Mutating a minibinder against a DUF3127 protein

The starting design is a helical minibinder of 93 residues, lying across the strands and adjoining loops of its target, a DUF3127 domain-containing protein from Bacteroidota.

Target sequence: MAMDISGVVVALLPLQSGQGKSGNAWKKQEFILETPGQFPKKVCLSLWGEKVDENRVTIGEKITASINLESREYNNRWYTEARVWKITRSGNTGNNQTPPTDDFIPESGGSDDLPF

Starting binder: ESLEERLIRLLRRVARKAGSEEAVEEVRDLLEAYEKDDPEEYYRILEITIEHLINYAKPSVSDAKRLARRLRKAGYLYLALMIEEYIRKEEAQ

Structure prediction before any mutation:
């Protein structure tokens, strides 16, 4: 099941990296995507491991991020992460992956059929 | 001893000095995530602990500065920036 979110990269959070107890290196890059439309929303997306190197984003870029949502519970609260597994760039109008194949798109304000 | 282990020890000390039993328990969970070699859980708990400290326990500026330096040394620049912002707000009052 694919979940995609589109927007403009408006911020990069500092890269985080460390080593686990066994010595395995890990890294995490978070960035903020601002969705288009009349009521823009900001969403924090994360890249882990090699995906950080494979999917470098820059502020000002317009992208579509394919994400997986996963939540973990801690202290009776659920924390949700939007983890990016693929980034698609419209270097030449490549934003026609699927939606225009539909026959009608009655979006107005609600075109963020997006998760939140 | 690794940079992560030093960070965990400092966090425990700061949480205890601030009198926050919840933060001390969070640091215990952080150590467990480290021992399990689970970086996602580790980072999540670390971020929660930092937020708890700056929003509720309110450590001294001296302890916060020490923590920010240790976070930078361990590579947690975003979390260090959060504490440095807390320090700036406390010093501006």
């Amino acid at each position: 099941m694919a979940m995609d979110i589109s927007g403009v990269v408006v911020a990069l959070l500092p890269l985080q990296s460390g080593q686990g107890k066994s010595g395995n290196a890990w890294k995490k890059q978070e960035f903020i995507l601002e969705t288009p439309g009349q009521f823009p929303k900001k969403v924090c997306l994360s890249l882990w491991g090699e995906k950080v190197d494979e999917n470098r984003v820059t502020i000002g870029e317009k992208i579509t991020a394919s994400i997986n949502l996963e939540s973990r519970e801690y202290n009776n609260r659920w924390y949700t992460e939007a983890r990016v597994w693929k980034i698609t760039r419209s270097g030449n109008t490549g934003n026609n992956q699927t939606p225009p194949t539909d026959d009608f798109i009655p979006e107005s304000g609600g075109s963020d059929d997006l998760p939140f | 001893e690794s940079l992560e282990e030093r960070l965990i020890r400092l966090l425990r000390r700061v949480a205890r000095k601030a009198g926050s039993e919840e933060a001390v328990e969070e640091v215990r969970d952080l150590l467990e995530a480290y021992e399990k070699d689970d970086p996602e859980e580790y980072y999540r708990i670390l971020e929660i602990t930092i937020e708890h400290l700056i929003n509720y326990a309110k450590p001294s500026v001296s302890d916060a500065k020490r923590l920010a330096r240790r976070l930078r040394k361990a590579g947690y620049l975003y979390l260090a920036l959060m504490i440095e912002e807390y320090i700036r707000k406390e010093e501006a009052q």

All structures and outcomes here are computed predictions, and none has been checked by experiment.

Helix 3 of the binder runs through the middle of the site, against the target's aromatic Trp26, Trp48, Tyr74 and Tyr79 and its charged Arg72, Glu81 and Arg83. The preceding binder loop meets the target at Gly20, Lys21 and Ser22, while helices 2 and 5 add flanking contacts. Each round mutates the best binder so far, called the reference, and is judged against it.

Round 1, Ile48Gln, ranks worse. In helix 3, the isoleucine rests against target Tyr74 and Tyr79. The mutant cannot be placed reliably, but a polar amide is plausibly a poor substitute for hydrocarbon beside these rings.

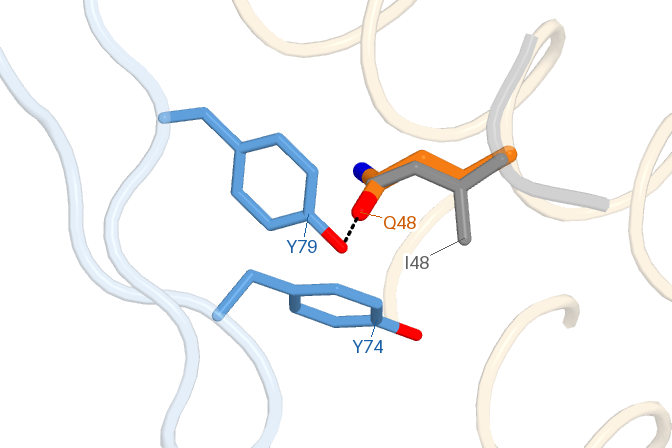
Ile48Gln is shown with the old side chain in gray, the new in orange, and target Tyr74 and Tyr79 in blue. In every panel, a dashed line is a polar contact in that particular model; the text counts only contacts that most of the models share.

In round 2, Glu41Asn is predicted to be harmful. The glutamate, also in helix 3, forms a salt bridge with target Arg72. Asparagine is shorter and neutral, so lost reach or charge could be responsible, though the new pose is too uncertain to tell.

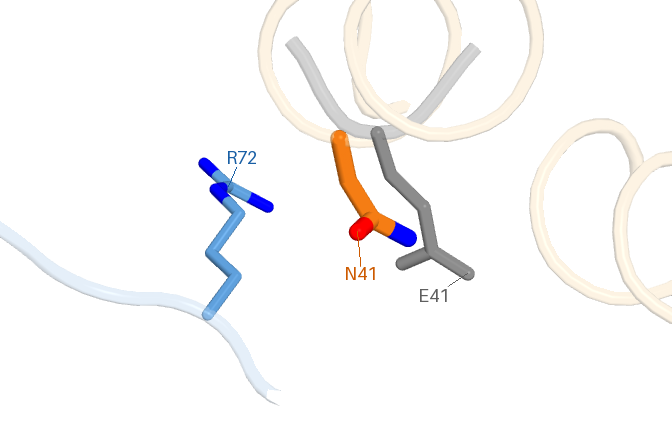
Glu41Asn appears beside target Arg72.

Round 3 tries Glu40Asp, which ranks about the same and is not kept. Either acid at this helix 3 position touches target Trp48 and pairs with target Arg83, close to the like charges of target Glu70 and Glu81. Aspartate adds a salt bridge to target Arg72 without apparent benefit.

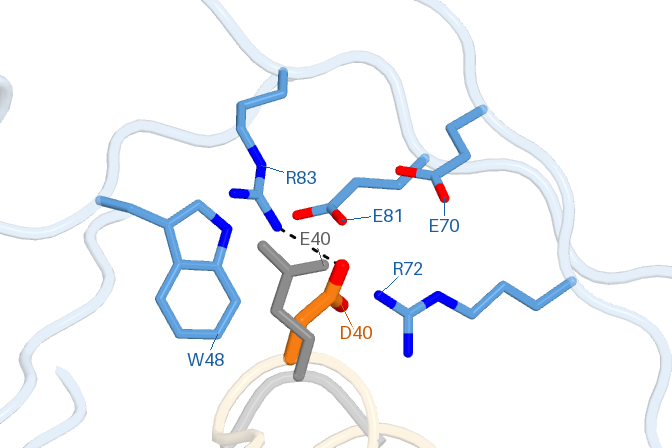
Glu40Asp sits among target Trp48, Glu70, Arg72, Glu81 and Arg83.

Pro39His, in round 4, ranks far better and becomes the reference. Both residues lie against target Trp26 at the start of helix 3, but now binder Tyr42 also reaches that ring, and binder Glu4 meets target Gln19. Histidine may offer the indole a better partner, or removing proline may let the helix settle differently.

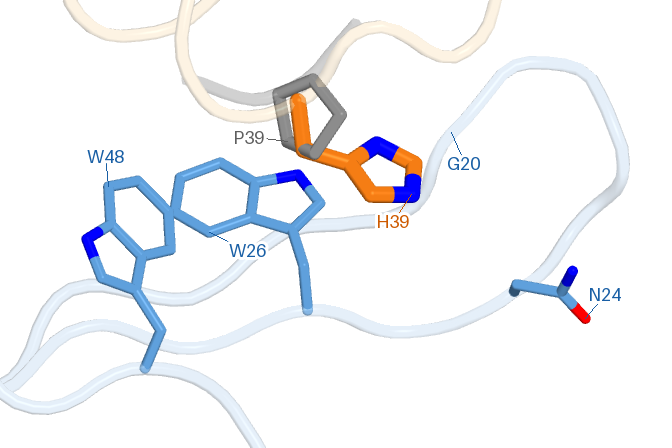
Pro39His is drawn with target Gly20, Asn24, Trp26 and Trp48.

With Glu26Ile in round 5, the design ranks worse. This helix 2 position keeps its contact with target Tyr74, but the interface shifts elsewhere. Binder Glu47 gains a salt bridge to target Lys28 while nearing the like charge of target Glu30, and binder Asp38 loses its bridge to target Arg72. The cost may lie in that rearrangement.

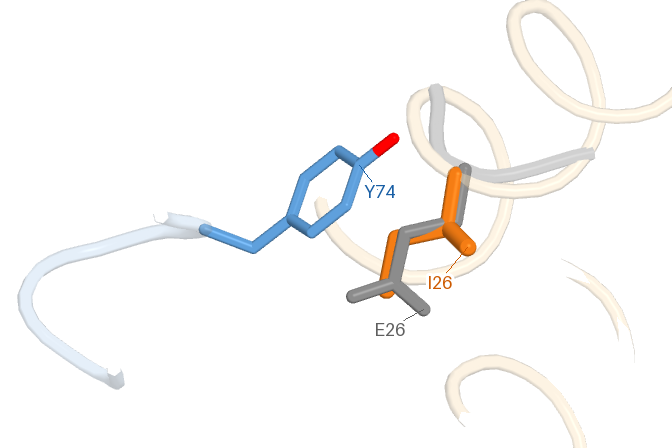
Glu26Ile is shown by target Tyr74, with the old binder superimposed on the new pose.

Round 6, Ile48Leu, is predicted to be harmful. Leucine stays against target Tyr79 but loses target Tyr74, and the bridge from binder Asp38 to target Arg72 goes too. Taken with round 1, this suggests that isoleucine's shape matters as well as its hydrophobicity.

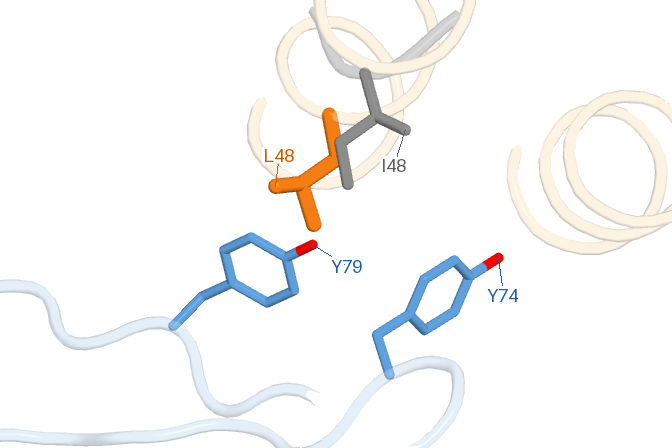
Ile48Leu appears with target Tyr74 and Tyr79.

In round 7, Asp37Gln ranks far worse. From the loop before helix 3, the aspartate hydrogen bonds to the backbone of target Lys21 and Ser22 and to the serine side chain. A short carboxylate suits such a cluster of donors, and glutamine probably cannot reproduce the fit, although it yields no trustworthy pose to inspect.

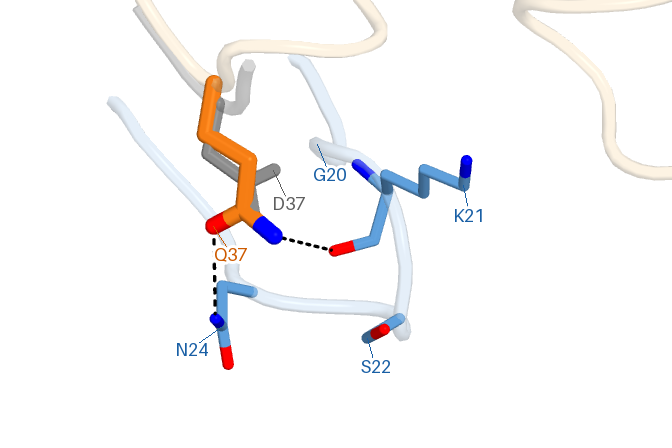
Asp37Gln is drawn beside target Gly20, Lys21, Ser22 and Asn24.

Glu41Gln, in round 8, is predicted to be harmless, and the reference stands. The salt bridge to target Arg72 becomes a simple packing contact, while binder Tyr34 gains a backbone hydrogen bond to target Lys21. Since asparagine ranks worse here, length seems to matter more than charge.

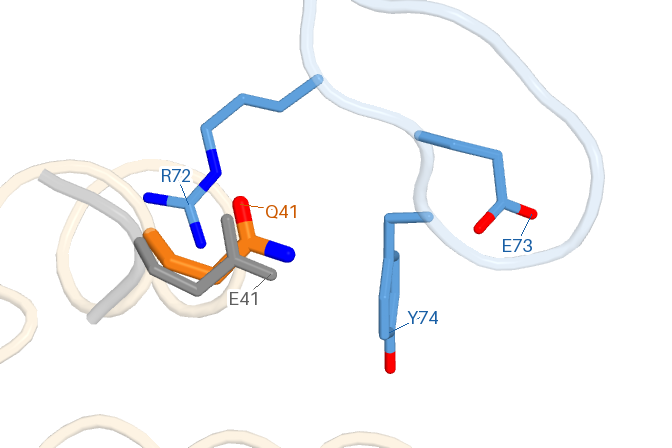
Glu41Gln is shown with target Arg72, Glu73 and Tyr74.

Round 9 brings Tyr43Val, which ranks worse. From helix 3, the tyrosine lies against target Gln16, Trp26 and Lys28 and hydrogen bonds to the glutamine. Valine touches target Trp26 and Trp48 but gives up the other contacts, presumably for want of reach and a hydroxyl.

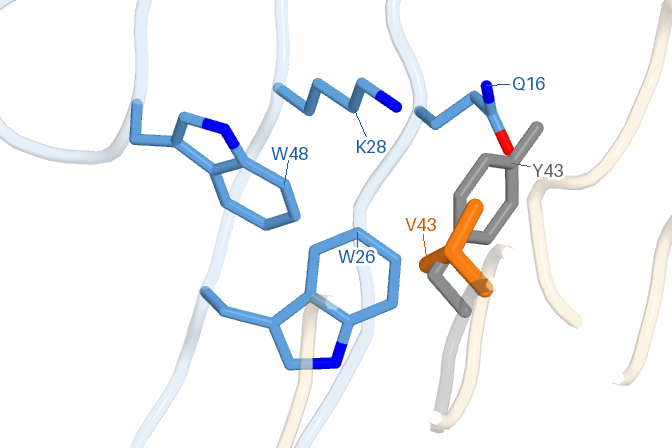
Tyr43Val sits among target Gln16, Trp26, Lys28 and Trp48.

In round 10, Glu4Ser is predicted to be harmful. The glutamate extends from helix 1 to lie against target Gln19 and hydrogen bond to its backbone. Serine seems too short, only grazing that residue, and binder Tyr43 also loses its hydrogen bond to target Gln16.

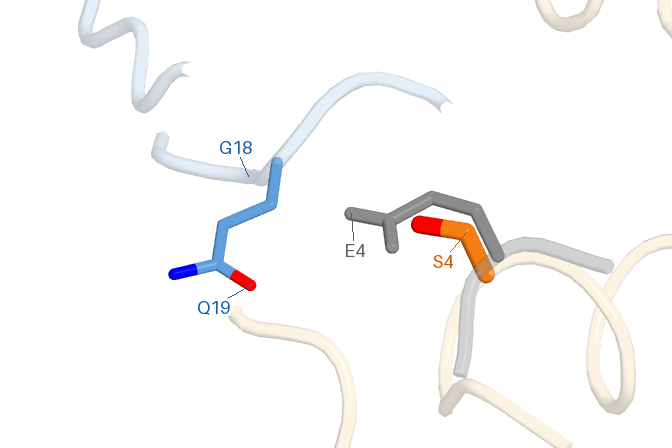
Glu4Ser appears next to target Gly18 and Gln19.

Round 11, Arg44Leu, ranks far better and joins His39 in the reference. The helix 3 arginine contacts target Arg72 and Tyr79, but holds its positive charge near target Arg72 and Arg83. Leucine preserves the packing without the charge, so relief of repulsion is the likely explanation. Binder Gly75 also gains a backbone hydrogen bond with target Ser17.

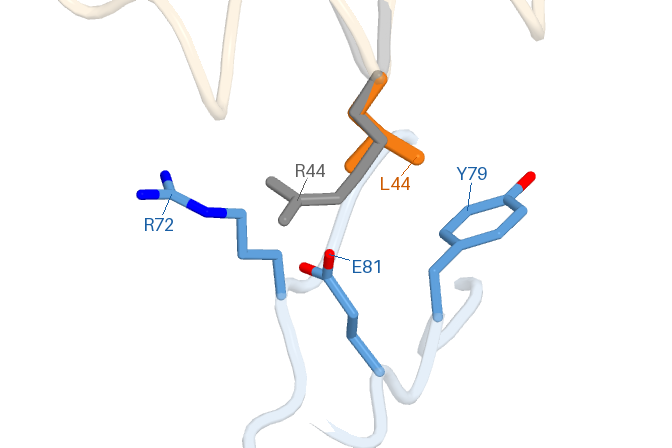
Arg44Leu is drawn with target Arg72, Tyr79 and Glu81.

With Glu40Trp in round 12, the design ranks far worse. In this reference the glutamate bridges to both target Arg72 and Arg83. Tryptophan spreads over target Trp48, Ser71, Arg72 and Glu81, but the added surface apparently cannot replace the charge pairing that either acid provides.

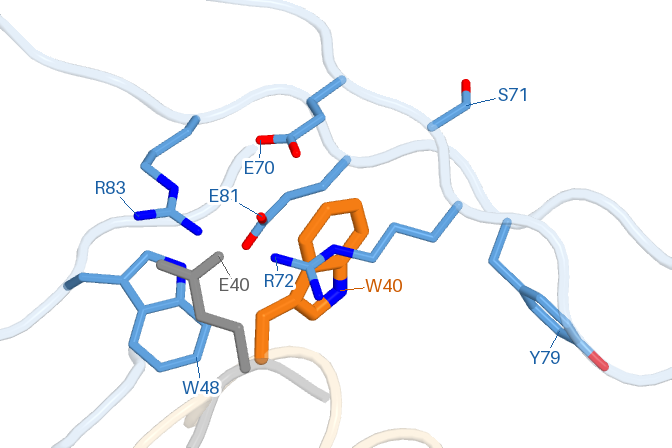
Glu40Trp is shown amid target Trp48, Glu70, Ser71, Arg72, Tyr79, Glu81 and Arg83.

Gly75Leu, in round 13, ranks worse. This position in the loop before helix 5 loses its backbone hydrogen bond to target Ser17, and leucine merely brushes target Gln16. Glycine may allow a conformation or a close approach that a bulky residue prevents.

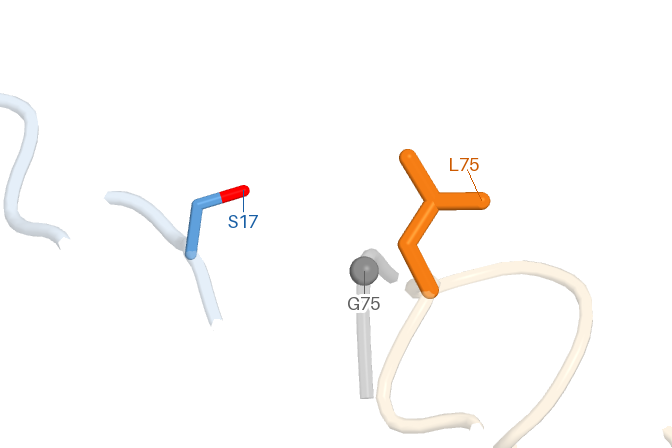
Gly75Leu appears beside target Ser17.

Round 14 tries Asp37Thr, which is predicted to be harmful. Threonine makes only glancing contact with target Lys21, and the aspartate's hydrogen bonds to target Lys21 and Ser22 disappear. With both a long and a short neutral replacement ranking worse, the carboxylate itself looks important.

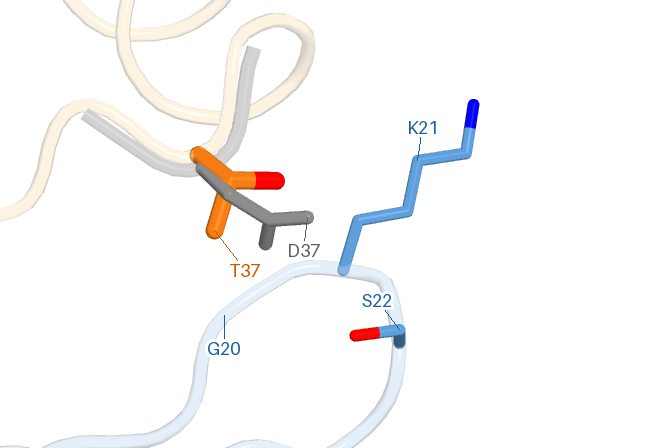
Asp37Thr is drawn with target Gly20, Lys21 and Ser22.

In round 15, Tyr76Leu ranks better and is carried forward. This loop residue stays on target Trp26 and exchanges contact with target Ser17 for Gln16. Binder Glu4 now rests against target Gly18 and Gln19, and binder Tyr34 forms a backbone hydrogen bond with target Lys21. The smaller side chain may let this whole stretch of target sit more snugly.

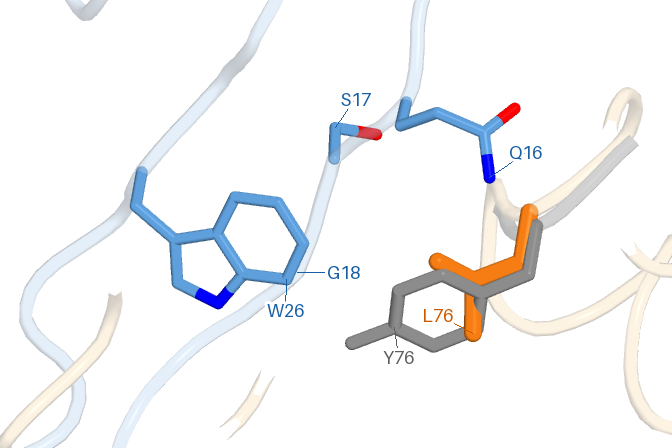
Tyr76Leu sits near target Gln16, Ser17, Gly18 and Trp26.

Glu25Lys, in round 16, leaves the ranking about level and is not kept. The helix 2 glutamate scarcely reaches target Tyr74, and lysine only skims target Tyr74 and Asn75. The position is probably too peripheral for a charge reversal to matter.

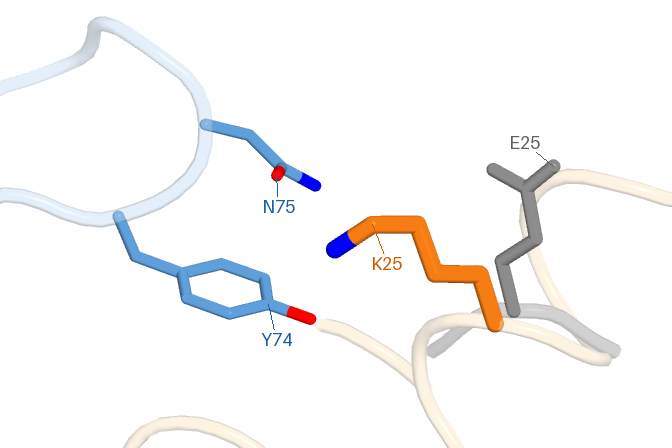
Glu25Lys is shown with target Tyr74 and Asn75.

Round 17, Tyr78Ser, is predicted to be harmless but does not displace the reference. In helix 5, serine gives up the ring's contacts with target Leu13 and Pro14. It keeps the packing and backbone hydrogen bond with target Gln16 and adds a side-chain hydrogen bond there, which may offset the loss.

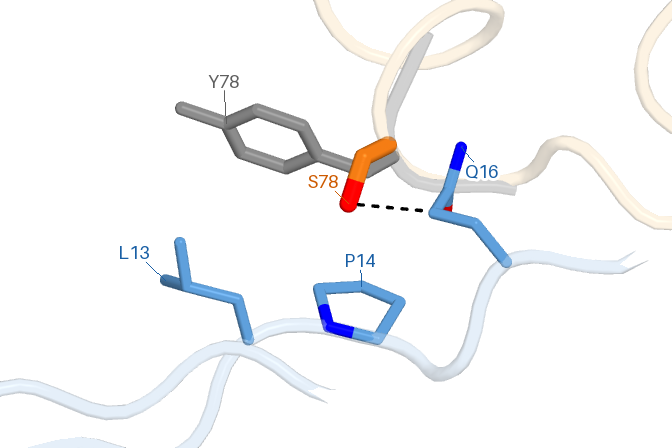
Tyr78Ser appears with target Leu13, Pro14 and Gln16.

The best design overall is Pro39His/Arg44Leu/Tyr76Leu, which ranks far better than the start and has a confidently predicted interface.

Final binder: ESLEERLIRLLRRVARKAGSEEAVEEVRDLLEAYEKDDHEEYYLILEITIEHLINYAKPSVSDAKRLARRLRKAGLLYLALMIEEYIRKEEAQ

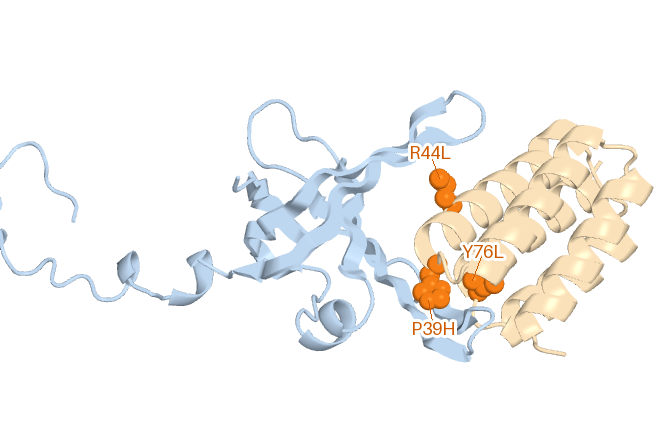
The whole final complex is shown with the target in pale blue, the binder in pale orange, and side chains that differ from the start as orange spheres.

Against this target, the predictions favor a binder whose helix 3 matches both the exposed rings and the charges among them. That means histidine rather than proline at 39 against target Trp26, a long aromatic tyrosine at 43 reaching target Gln16 and Lys28, and isoleucine at 48 spanning target Tyr74 and Tyr79. Around target Arg72 and Arg83, they favor an acid at binder position 40, glutamate or the equally long glutamine at 41, and an uncharged leucine at 44.

They also favor holding the target's backbone from Gln16 to Ser22, through binder Glu4, Asp37 and Gly75, with leucine at binder position 76 alongside. Binder positions 25 and 78 tolerate the replacements tried. The things to avoid in the binder are positive charge at 44, a bulky aromatic in place of the acid at 40, loss of the aspartate at 37, shorter side chains at 4, 41 and 43, bulk at 75, isoleucine at 26, and even the modest change to leucine at 48.